# Tuning a minibinder against an Anaerolineae ester cyclase

The target is an ester cyclase from Anaerolineae.

Target sequence: MSIESNKAVVRRFREALAAGDVDEAFAVFAPDAVIHMGSAPEPLGMEGFKQMGQLLLSAFSGSSSTVEAMIAEGDLVVSRITFRGTHTGDLMGIPPTGKSVAMSEIIIDRVVEGQIVESWRLFDQMAMMQQLGLIPTPDRAG

Starting binder sequence: SEEEEEEDGDLSEEEREERRRLLRALLAQIRFKLMRNALAKAEKHPDAEAERRKVEEKFRDPRAFARYIREHLSDEEIEALLQQ

Modelled complex:
């Protein structure tokens, strides 16, 4: 399929998620999609990915994502995302801080027959903790 | 900020609060990674749905989780998780 068609699949995921249509967003993934998160030794399946995503979304209110860049080659789409939200819910045992975050994420999606079948995701967890006031911020941009 | 000329064994209220924040951040990080890894293992189980529910219940309570870490993970295992 064309690189523009593959980009459209990834944009549909982002748009559905931004509209709060979580079921529609995940429907863009193949049911047997494989999700690699950071340096984890094993990937997640779709239901595990949904569970982790629900925990994140429940911890933040007013959340949004901005696609800063999107490029494609072959069956791969690479996205650079900024996630924004206000920490108003429990986040893995961290009680609400009321602070806002702007978090970078790099995502590589492999698209086959109009579905995301594999995804590699990396987000800046340290920056999140710093913005929440849990870890000191260095003097300079890290 | 830090009080001047404090002894190592006596922490200011500001220093105690900073320590609490760092410990919460550390525990949250470990909890996230353990849950992620447990969900990956559950996917391979013949009854993946039941295993995912067990993971959710296991990781729901932060106090039970802190006890679990203390009772079941070595320092070496914790360090390995933090490297992921």
């Amino acid at each position: 399929m064309s690189i523009e068609s593959n980009k459209a699949v990834v944009r549909r995921f982002r748009e559905a998620l931004a509209a709060g249509d979580v079921d529609e967003a995940f429907a863009v993934f193949a049911p047997d999609a494989v999700i690699h998160m950071g340096s984890a030794p094993e990937p997640l399946g779709m239901e595990g990915f949904k569970q982790m995503g629900q925990l994140l979304l429940s911890a933040f209110s007013g959340s949004s994502s901005t696609v800063e860049a999107m490029i494609a080659e072959g069956d791969l789409v690479v996205s650079r995302i900024t996630f924004r939200g206000t920490h108003t819910g429990d986040l893995m045992g961290i009680p609400p801080t009321g602070k806002s975050v702007a978090m970078s994420e790099i995502i590589i999606d492999r698209v086959v027959e109009g579905q995301i079948v594999e995804s590699w995701r990396l987000f800046d967890q340290m920056a999140m903790m710093q913005q929440l006031g849990l870890i000191p911020t260095p003097d300079r941009a890290g | 900020s830090e009080e001047e000329e404090e002894e190592d064994g006596d922490l200011s209220e500001e220093e105690r609060e900073e320590r609490r924040r760092l410990l919460r951040a550390l525990l949250a990080q470990i909890r996230f990674k353990l849950m992620r890894n447990a969900l990956a293992k559950a996917e391979k189980h013949p009854d993946a749905e039941a295993e995912r529910r067990k993971v959710e219940e296991k990781f729901r309570d932060p106090r039970a989780f802190a006890r679990y870490i203390r009772e079941h993970l070595s320092d070496e295992e914790i360090e390995a998780l933090l490297q992921q």

Every structure and binding effect described here is inferred by computation, and none has been observed in an experiment.

## Along the binder's first helix

What happens when the binder takes F32Y and A40M together? F32 lies against the target's M52, M92 and F123, while A40 touches the target's E42. Predicted binding is far weaker, and the pair is dropped. The variant cannot be placed reliably on the target. A tyrosine hydroxyl may be unwelcome among greasy side chains, or methionine may be too long for position 40, but this step cannot separate the two.

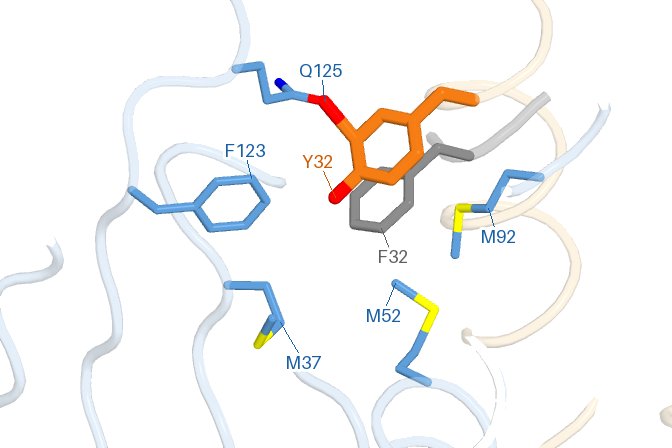
F32Y beside target M37, M52, M92, F123 and Q125, with the old side chain in gray, the new one in orange and target residues in blue. Each close-up shows one of several predicted models, with close polar atoms joined by dashes; only those that persist from model to model count as bonds in the text.

How about R31E with L39I? The binder's R31 rests on target M92 and hydrogen bonds to its backbone, and L39 sits against target G48, Q51 and M52. This pair is predicted to diminish binding sharply, so the starting design stays. No trustworthy complex emerges. Glutamate cannot donate a hydrogen bond as arginine does, and isoleucine branches closer to the backbone than leucine, so either could be responsible.

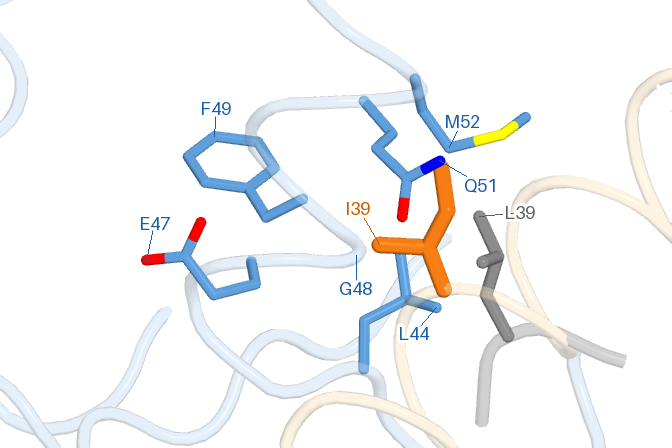
L39I overlaid on the earlier design's pose, near target L44, E47, G48, F49, Q51 and M52.

Can A28Q fit where the binder's alanine meets target M92 and I94? The variant is predicted to bind much worse and is set aside. Its position on the target is uncertain, leaving no contacts to read. Alanine probably lets the helix lie close to this target loop, with little room for a long, polar glutamine.

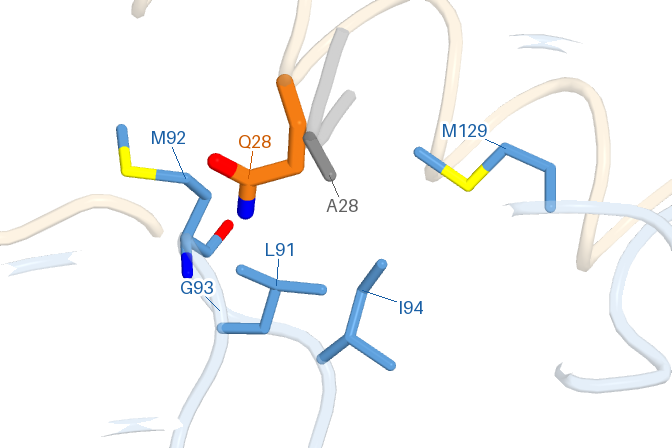
A28Q overlaid on the earlier design's pose, beside target L91, M92, G93, I94 and M129.

What does Q29M do, one position along, where the binder's glutamine only grazes target Q125? The modelled interface improves, and this becomes the running best. The new methionine settles against both Q125 and M129 on a target helix. A flexible, nonpolar side chain likely covers this patch better than an amide that prefers water.

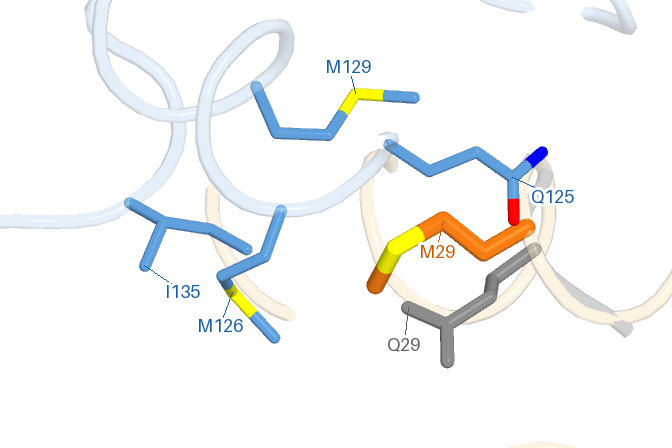
Q29M with target Q125, M126, M129 and I135.

## The second helix and the central patch

Does R52K matter, given that both side chains are positive? In the running best, this arginine on the binder's second helix leans on target E47. The swap is predicted to diminish binding and is not kept. Lysine makes only glancing contact with target E47 and Q51, perhaps because it lacks arginine's reach and broad, flat tip. Elsewhere, binder R36 and E43 gain contacts, but R31 loses its hydrogen bond to the target's M92 backbone.

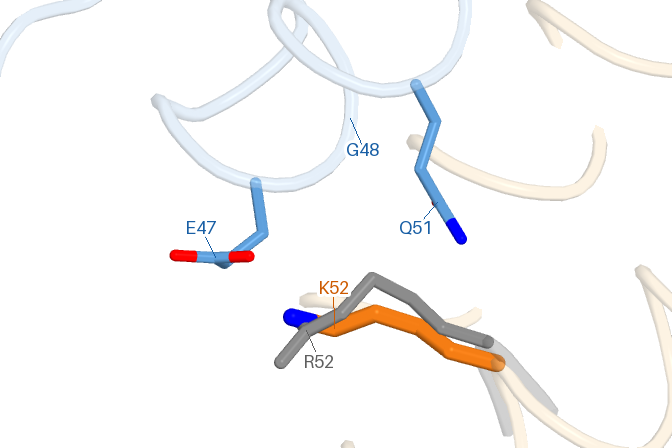
R52K near target E47, G48 and Q51.

What if F32M replaces the binder's ring, which now touches target M52, M92 and Q125? Predicted binding is weaker, so phenylalanine stays. Of those partners, methionine keeps only M92. Binder R36 picks up target M37 and M52, and binder Q84 leans on target S39, without making up the difference. A thin chain probably fills this space less well than a ring.

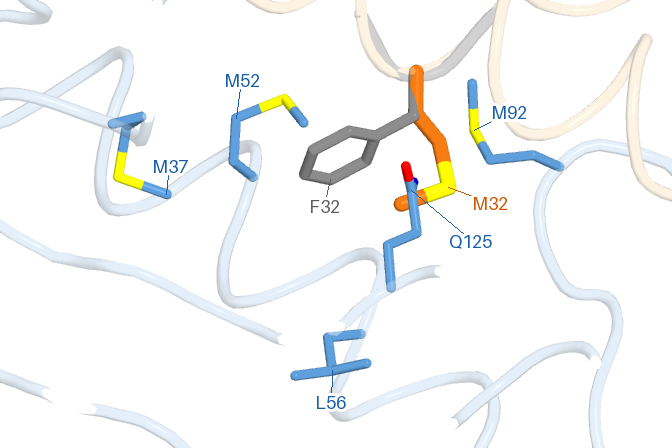
F32M among target M37, M52, L56, M92 and Q125.

## The binder's tail and positions off the interface

How do K33Y and Q84L fare together? The binder's K33 just brushes target Q125. Its terminal Q84 touches target P41 and forms a backbone-to-backbone hydrogen bond with target S39. The pair is predicted to bind far worse and is discarded. With no dependable pose, the cause stays open. Both mutations put more hydrophobic groups in place of polar ones, though leucine could in principle still make the backbone bond.

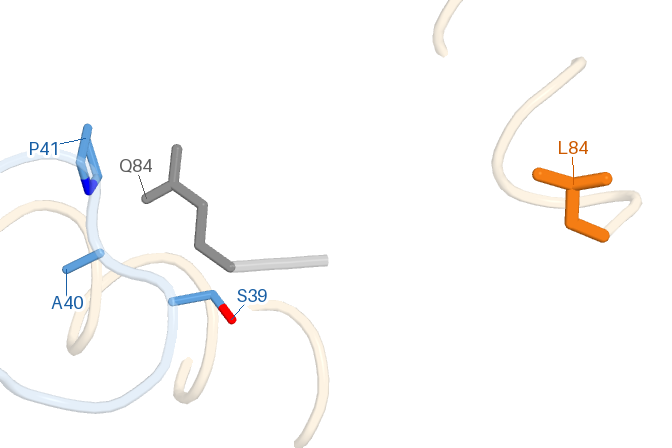
Q84L overlaid on the earlier design's pose, next to target S39, A40 and P41.

Can I69V make a difference from the binder's third helix, where the isoleucine has no lasting contact with the target? It is predicted to boost binding, and it joins Q29M in the running best. Valine has no lasting target contact either, so the contacts do not explain the gain. The smaller side chain might change how the binder's own helices fit together.

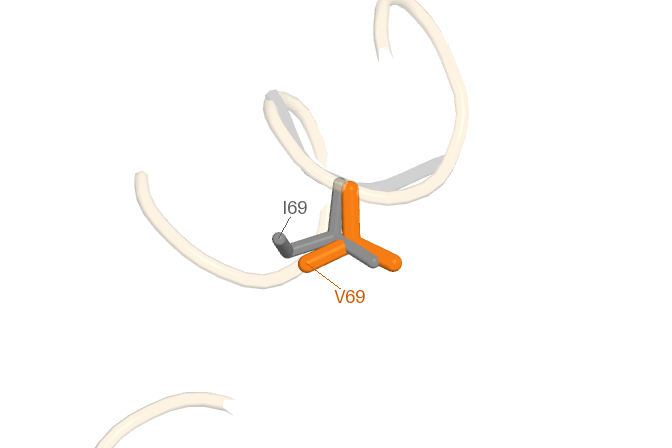
I69V, with no target residue near enough to draw.

And D10G, in a binder loop where the aspartate also makes no steady contact with the target? Predicted binding is essentially unchanged, and the mutation is not carried forward. Glycine stays off the target too. Losing a charge and gaining flexibility seem to matter little here.

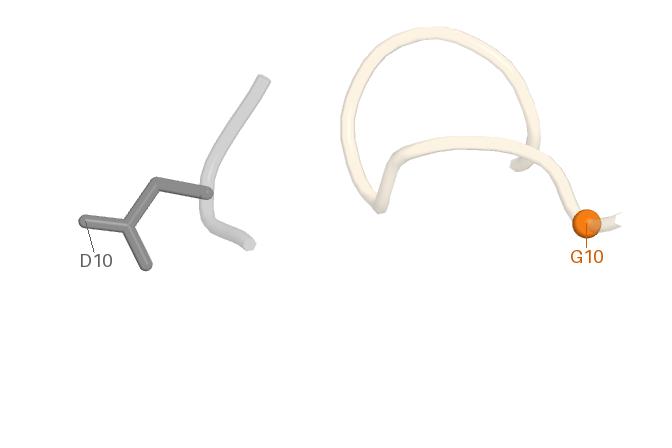
D10G with the old binder overlaid on the new pose and no target residue within drawing range.

## The methionine-rich surface and its rim

What comes of combining A28I and M35I? The binder's A28 sits against target M92 and I94, and M35 against target M52 and L55. The modelled interface deteriorates badly, and the running best stands.

I28 now meets target I94 and M129, while I35 leaves its predecessor's partners for M92. Binder M29 and E43 gain contacts, but binder R24 loses target I94, and A25 loses target M129 and L134. The helix appears to shift. Extra bulk at 28 would fit the A28Q result, although two mutations are in play.

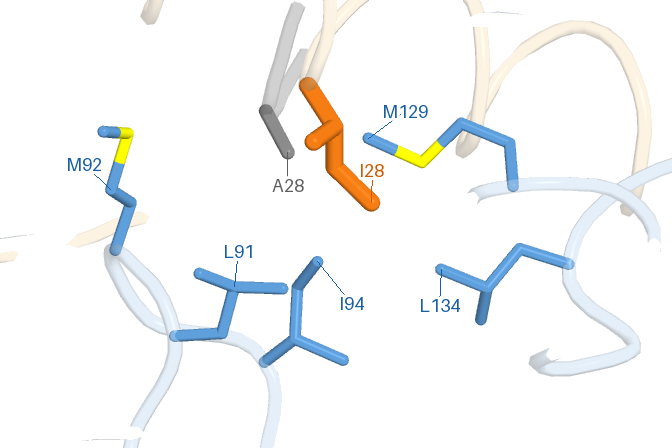
A28I with target L91, M92, I94, M129 and L134.

Could F32L stand in for the binder's phenylalanine, currently between target M52 and M92? The leucine variant is predicted to bind worse and is left behind. It keeps both partners, and binder R36 adds target M52, so the contacts alone do not account for the drop. As with methionine, the likely lesson is that a smaller hydrophobic group cannot match the ring's broad surface.

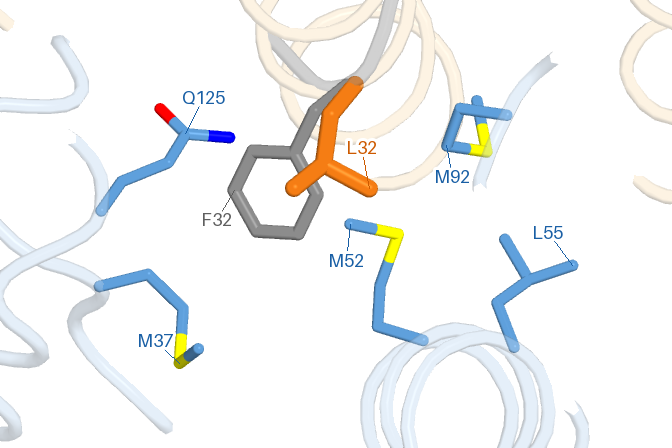
F32L among target M37, M52, L55, M92 and Q125.

What about K44R, where the binder's lysine forms a salt bridge with target E42? Predicted binding holds about level, and the running best keeps lysine. Arginine preserves the bridge and also lies against the glutamate. Either positive side chain seems able to serve at this spot.

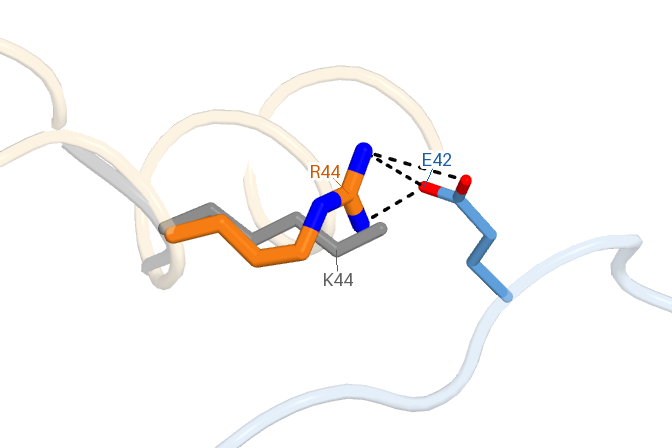
K44R and target E42.

How does F32M behave alongside E56M? The binder's F32 contacts target M52 and M92, while E56, on the second helix, only skims target Q51. Together they are predicted to diminish binding, and neither is adopted here.

M32 retains both partners, M56 reaches target Q51 and L55, and binder M35, R36 and E43 add contacts. Since F32M alone was already unfavorable, losing the ring plausibly outweighs whatever these additions offer.

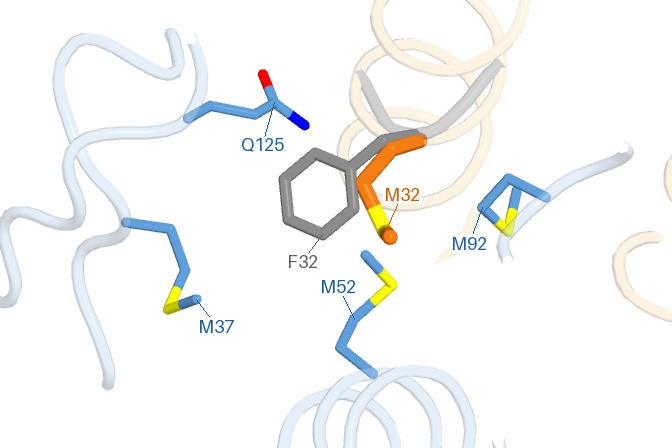
F32M beside target M37, M52, M92 and Q125.

Does K44R act differently when paired with R70K? The binder's K44 has its salt bridge to target E42, and R70, on the third helix, has no persistent target contact. The modelled interface is about as good as before, so the running best is unchanged. R44 maintains the bridge and K70 remains off the target. Both swaps conserve charge, which may be why so little changes.

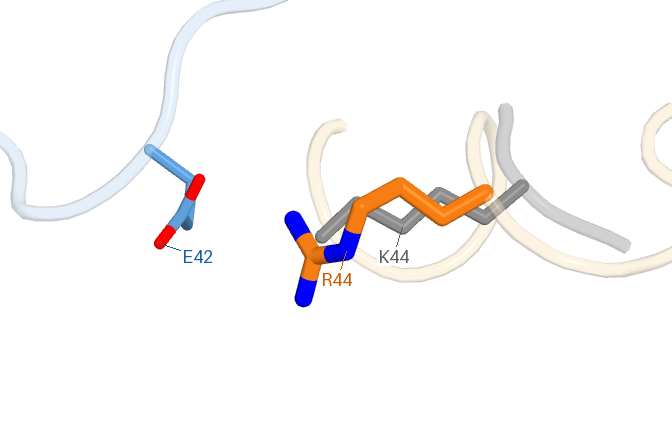
K44R, from the variant that also carries R70K, with target E42.

What follows from A28S together with Q84N? The binder's A28 nestles against target M92 and I94, and Q84 rests on target P41. Predicted binding is much weaker, and the pair is rejected.

Serine keeps alanine's partners and adds hydrogen bonds to the backbone of target L91 and M92. N84, however, has no stable hold on the target, and binder N37 also loses P41. The cost could come from burying a hydroxyl, from loosening the grip on P41, or from both.

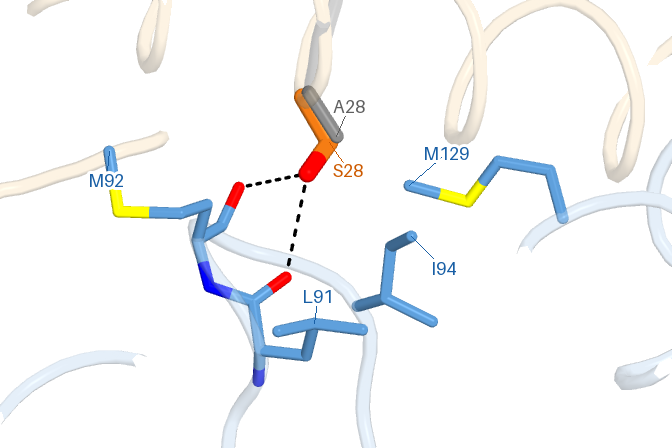
A28S with target L91, M92, I94 and M129.

## The target helix bearing Q51, M52 and L55, and the M92 loop

What happens when M35I and E56M are combined? The binder's M35 lies on target M52 and L55, and E56 makes only faint contact with target Q51. This design is predicted to bind better and becomes the running best, carrying Q29M and I69V with it.

I35 holds target M52 and L55, while M56 covers Q51 and L55. Binder F32 gains target M37 and R36 gains target M52, though R24 loses target I94. The new side chains may form a more continuous nonpolar surface around L55. Neither is tested alone, so the credit is shared. Their earlier setbacks came alongside changes at 28 and 32, which now look like the likelier causes.

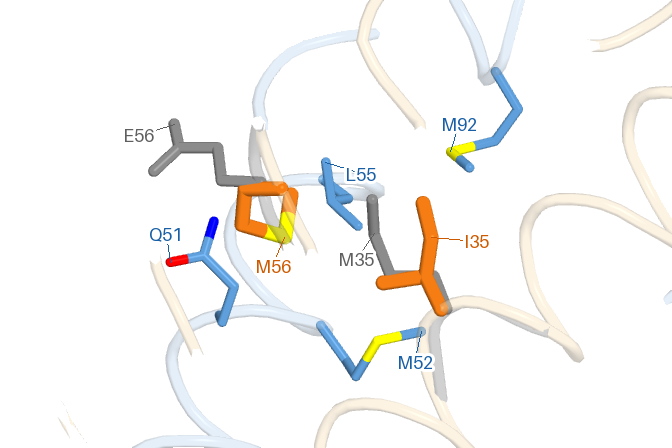
M35I and E56M with target Q51, M52, L55 and M92.

What does L39I do by itself, where the binder's leucine sits against target G48, Q51 and M52? The modelled interface deteriorates sharply, so leucine stays. Isoleucine keeps those partners and adds target L44, but binder I35 loses M52 and L55, and F32 loses target M37. Branching next to the backbone may prop the helix away from the target. That would also fit the earlier result for L39I with R31E, which therefore says little about R31E itself.

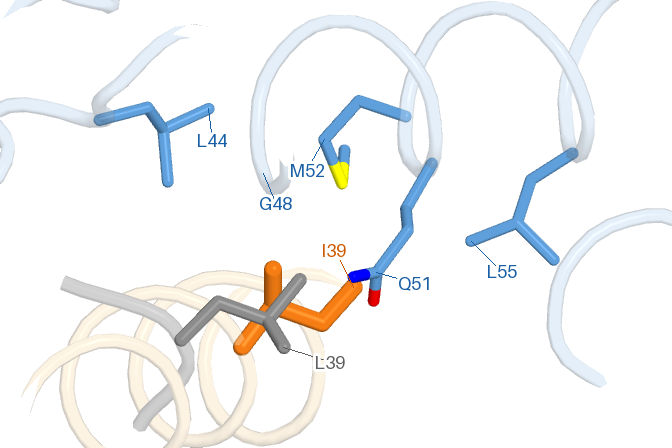
L39I among target L44, G48, Q51, M52 and L55.

Is there room for A28P, a compact replacement for the binder alanine that faces target M92 and I94? The variant is predicted to bind far worse and is not kept. No convincing placement on the target is found. Proline lacks the backbone NH that a helix needs and may kink it just where it lies close to the target loop.

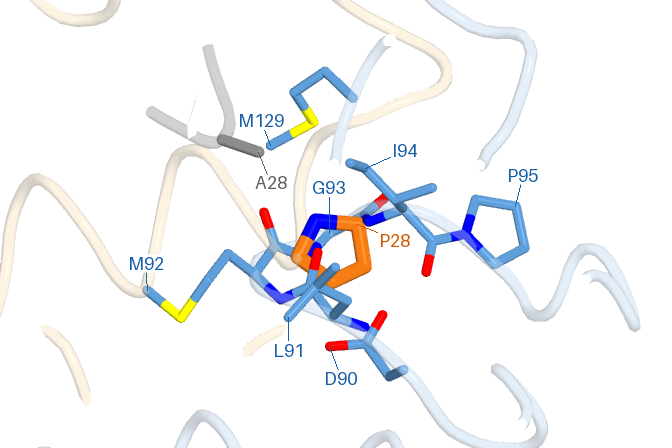
A28P overlaid on the earlier design's pose, near target D90, L91, M92, G93, I94, P95 and M129.

## The whole interface

The best design overall carries Q29M, M35I, E56M and I69V. Its predicted binding is far stronger than that of the starting design, and its interface is modelled with confidence.

Final binder sequence: SEEEEEEDGDLSEEEREERRRLLRALLAMIRFKLIRNALAKAEKHPDAEAERRKVMEKFRDPRAFARYVREHLSDEEIEALLQQ

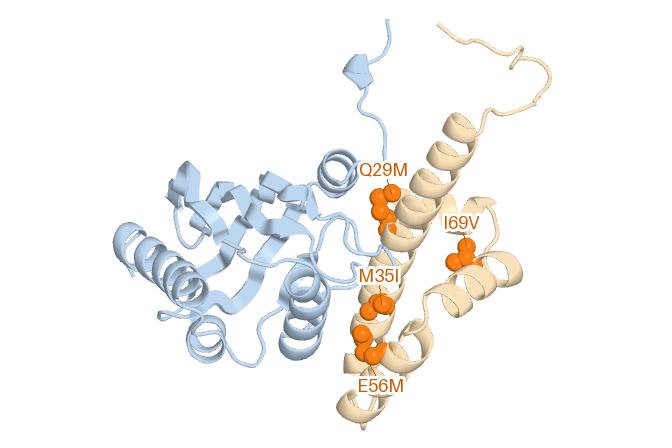
The final complex, with the target in pale blue, the binder in pale orange and the side chains that differ from the start as orange spheres.

The predictions favor a binder helix laid closely across the target's methionine-rich surface. At binder position 28 they prefer alanine, small and nonpolar, against target M92 and I94; every variant replacing it fares much worse. Position 32 wants phenylalanine among target M37, M52 and M92, and position 39 wants leucine over target G48, Q51 and M52. Around this core, they favor methionine at 29 for target Q125 and M129, and isoleucine at 35 paired with methionine at 56 near target L55. Valine at 69 is preferred for reasons the contacts do not reveal.

At the edges, arginine is favored over lysine at binder position 52, beside target E47, while either serves at 44. The final model also has hydrogen bonds from binder R21, R31, E43 and Q84 to the target's backbone, although their individual worth is untested.

The predictions argue against bulk or proline at 28, smaller nonpolar side chains at 32 and isoleucine at 39. They also caution against judging a mutation by its added contacts, since several variants gain them and are still predicted to bind worse.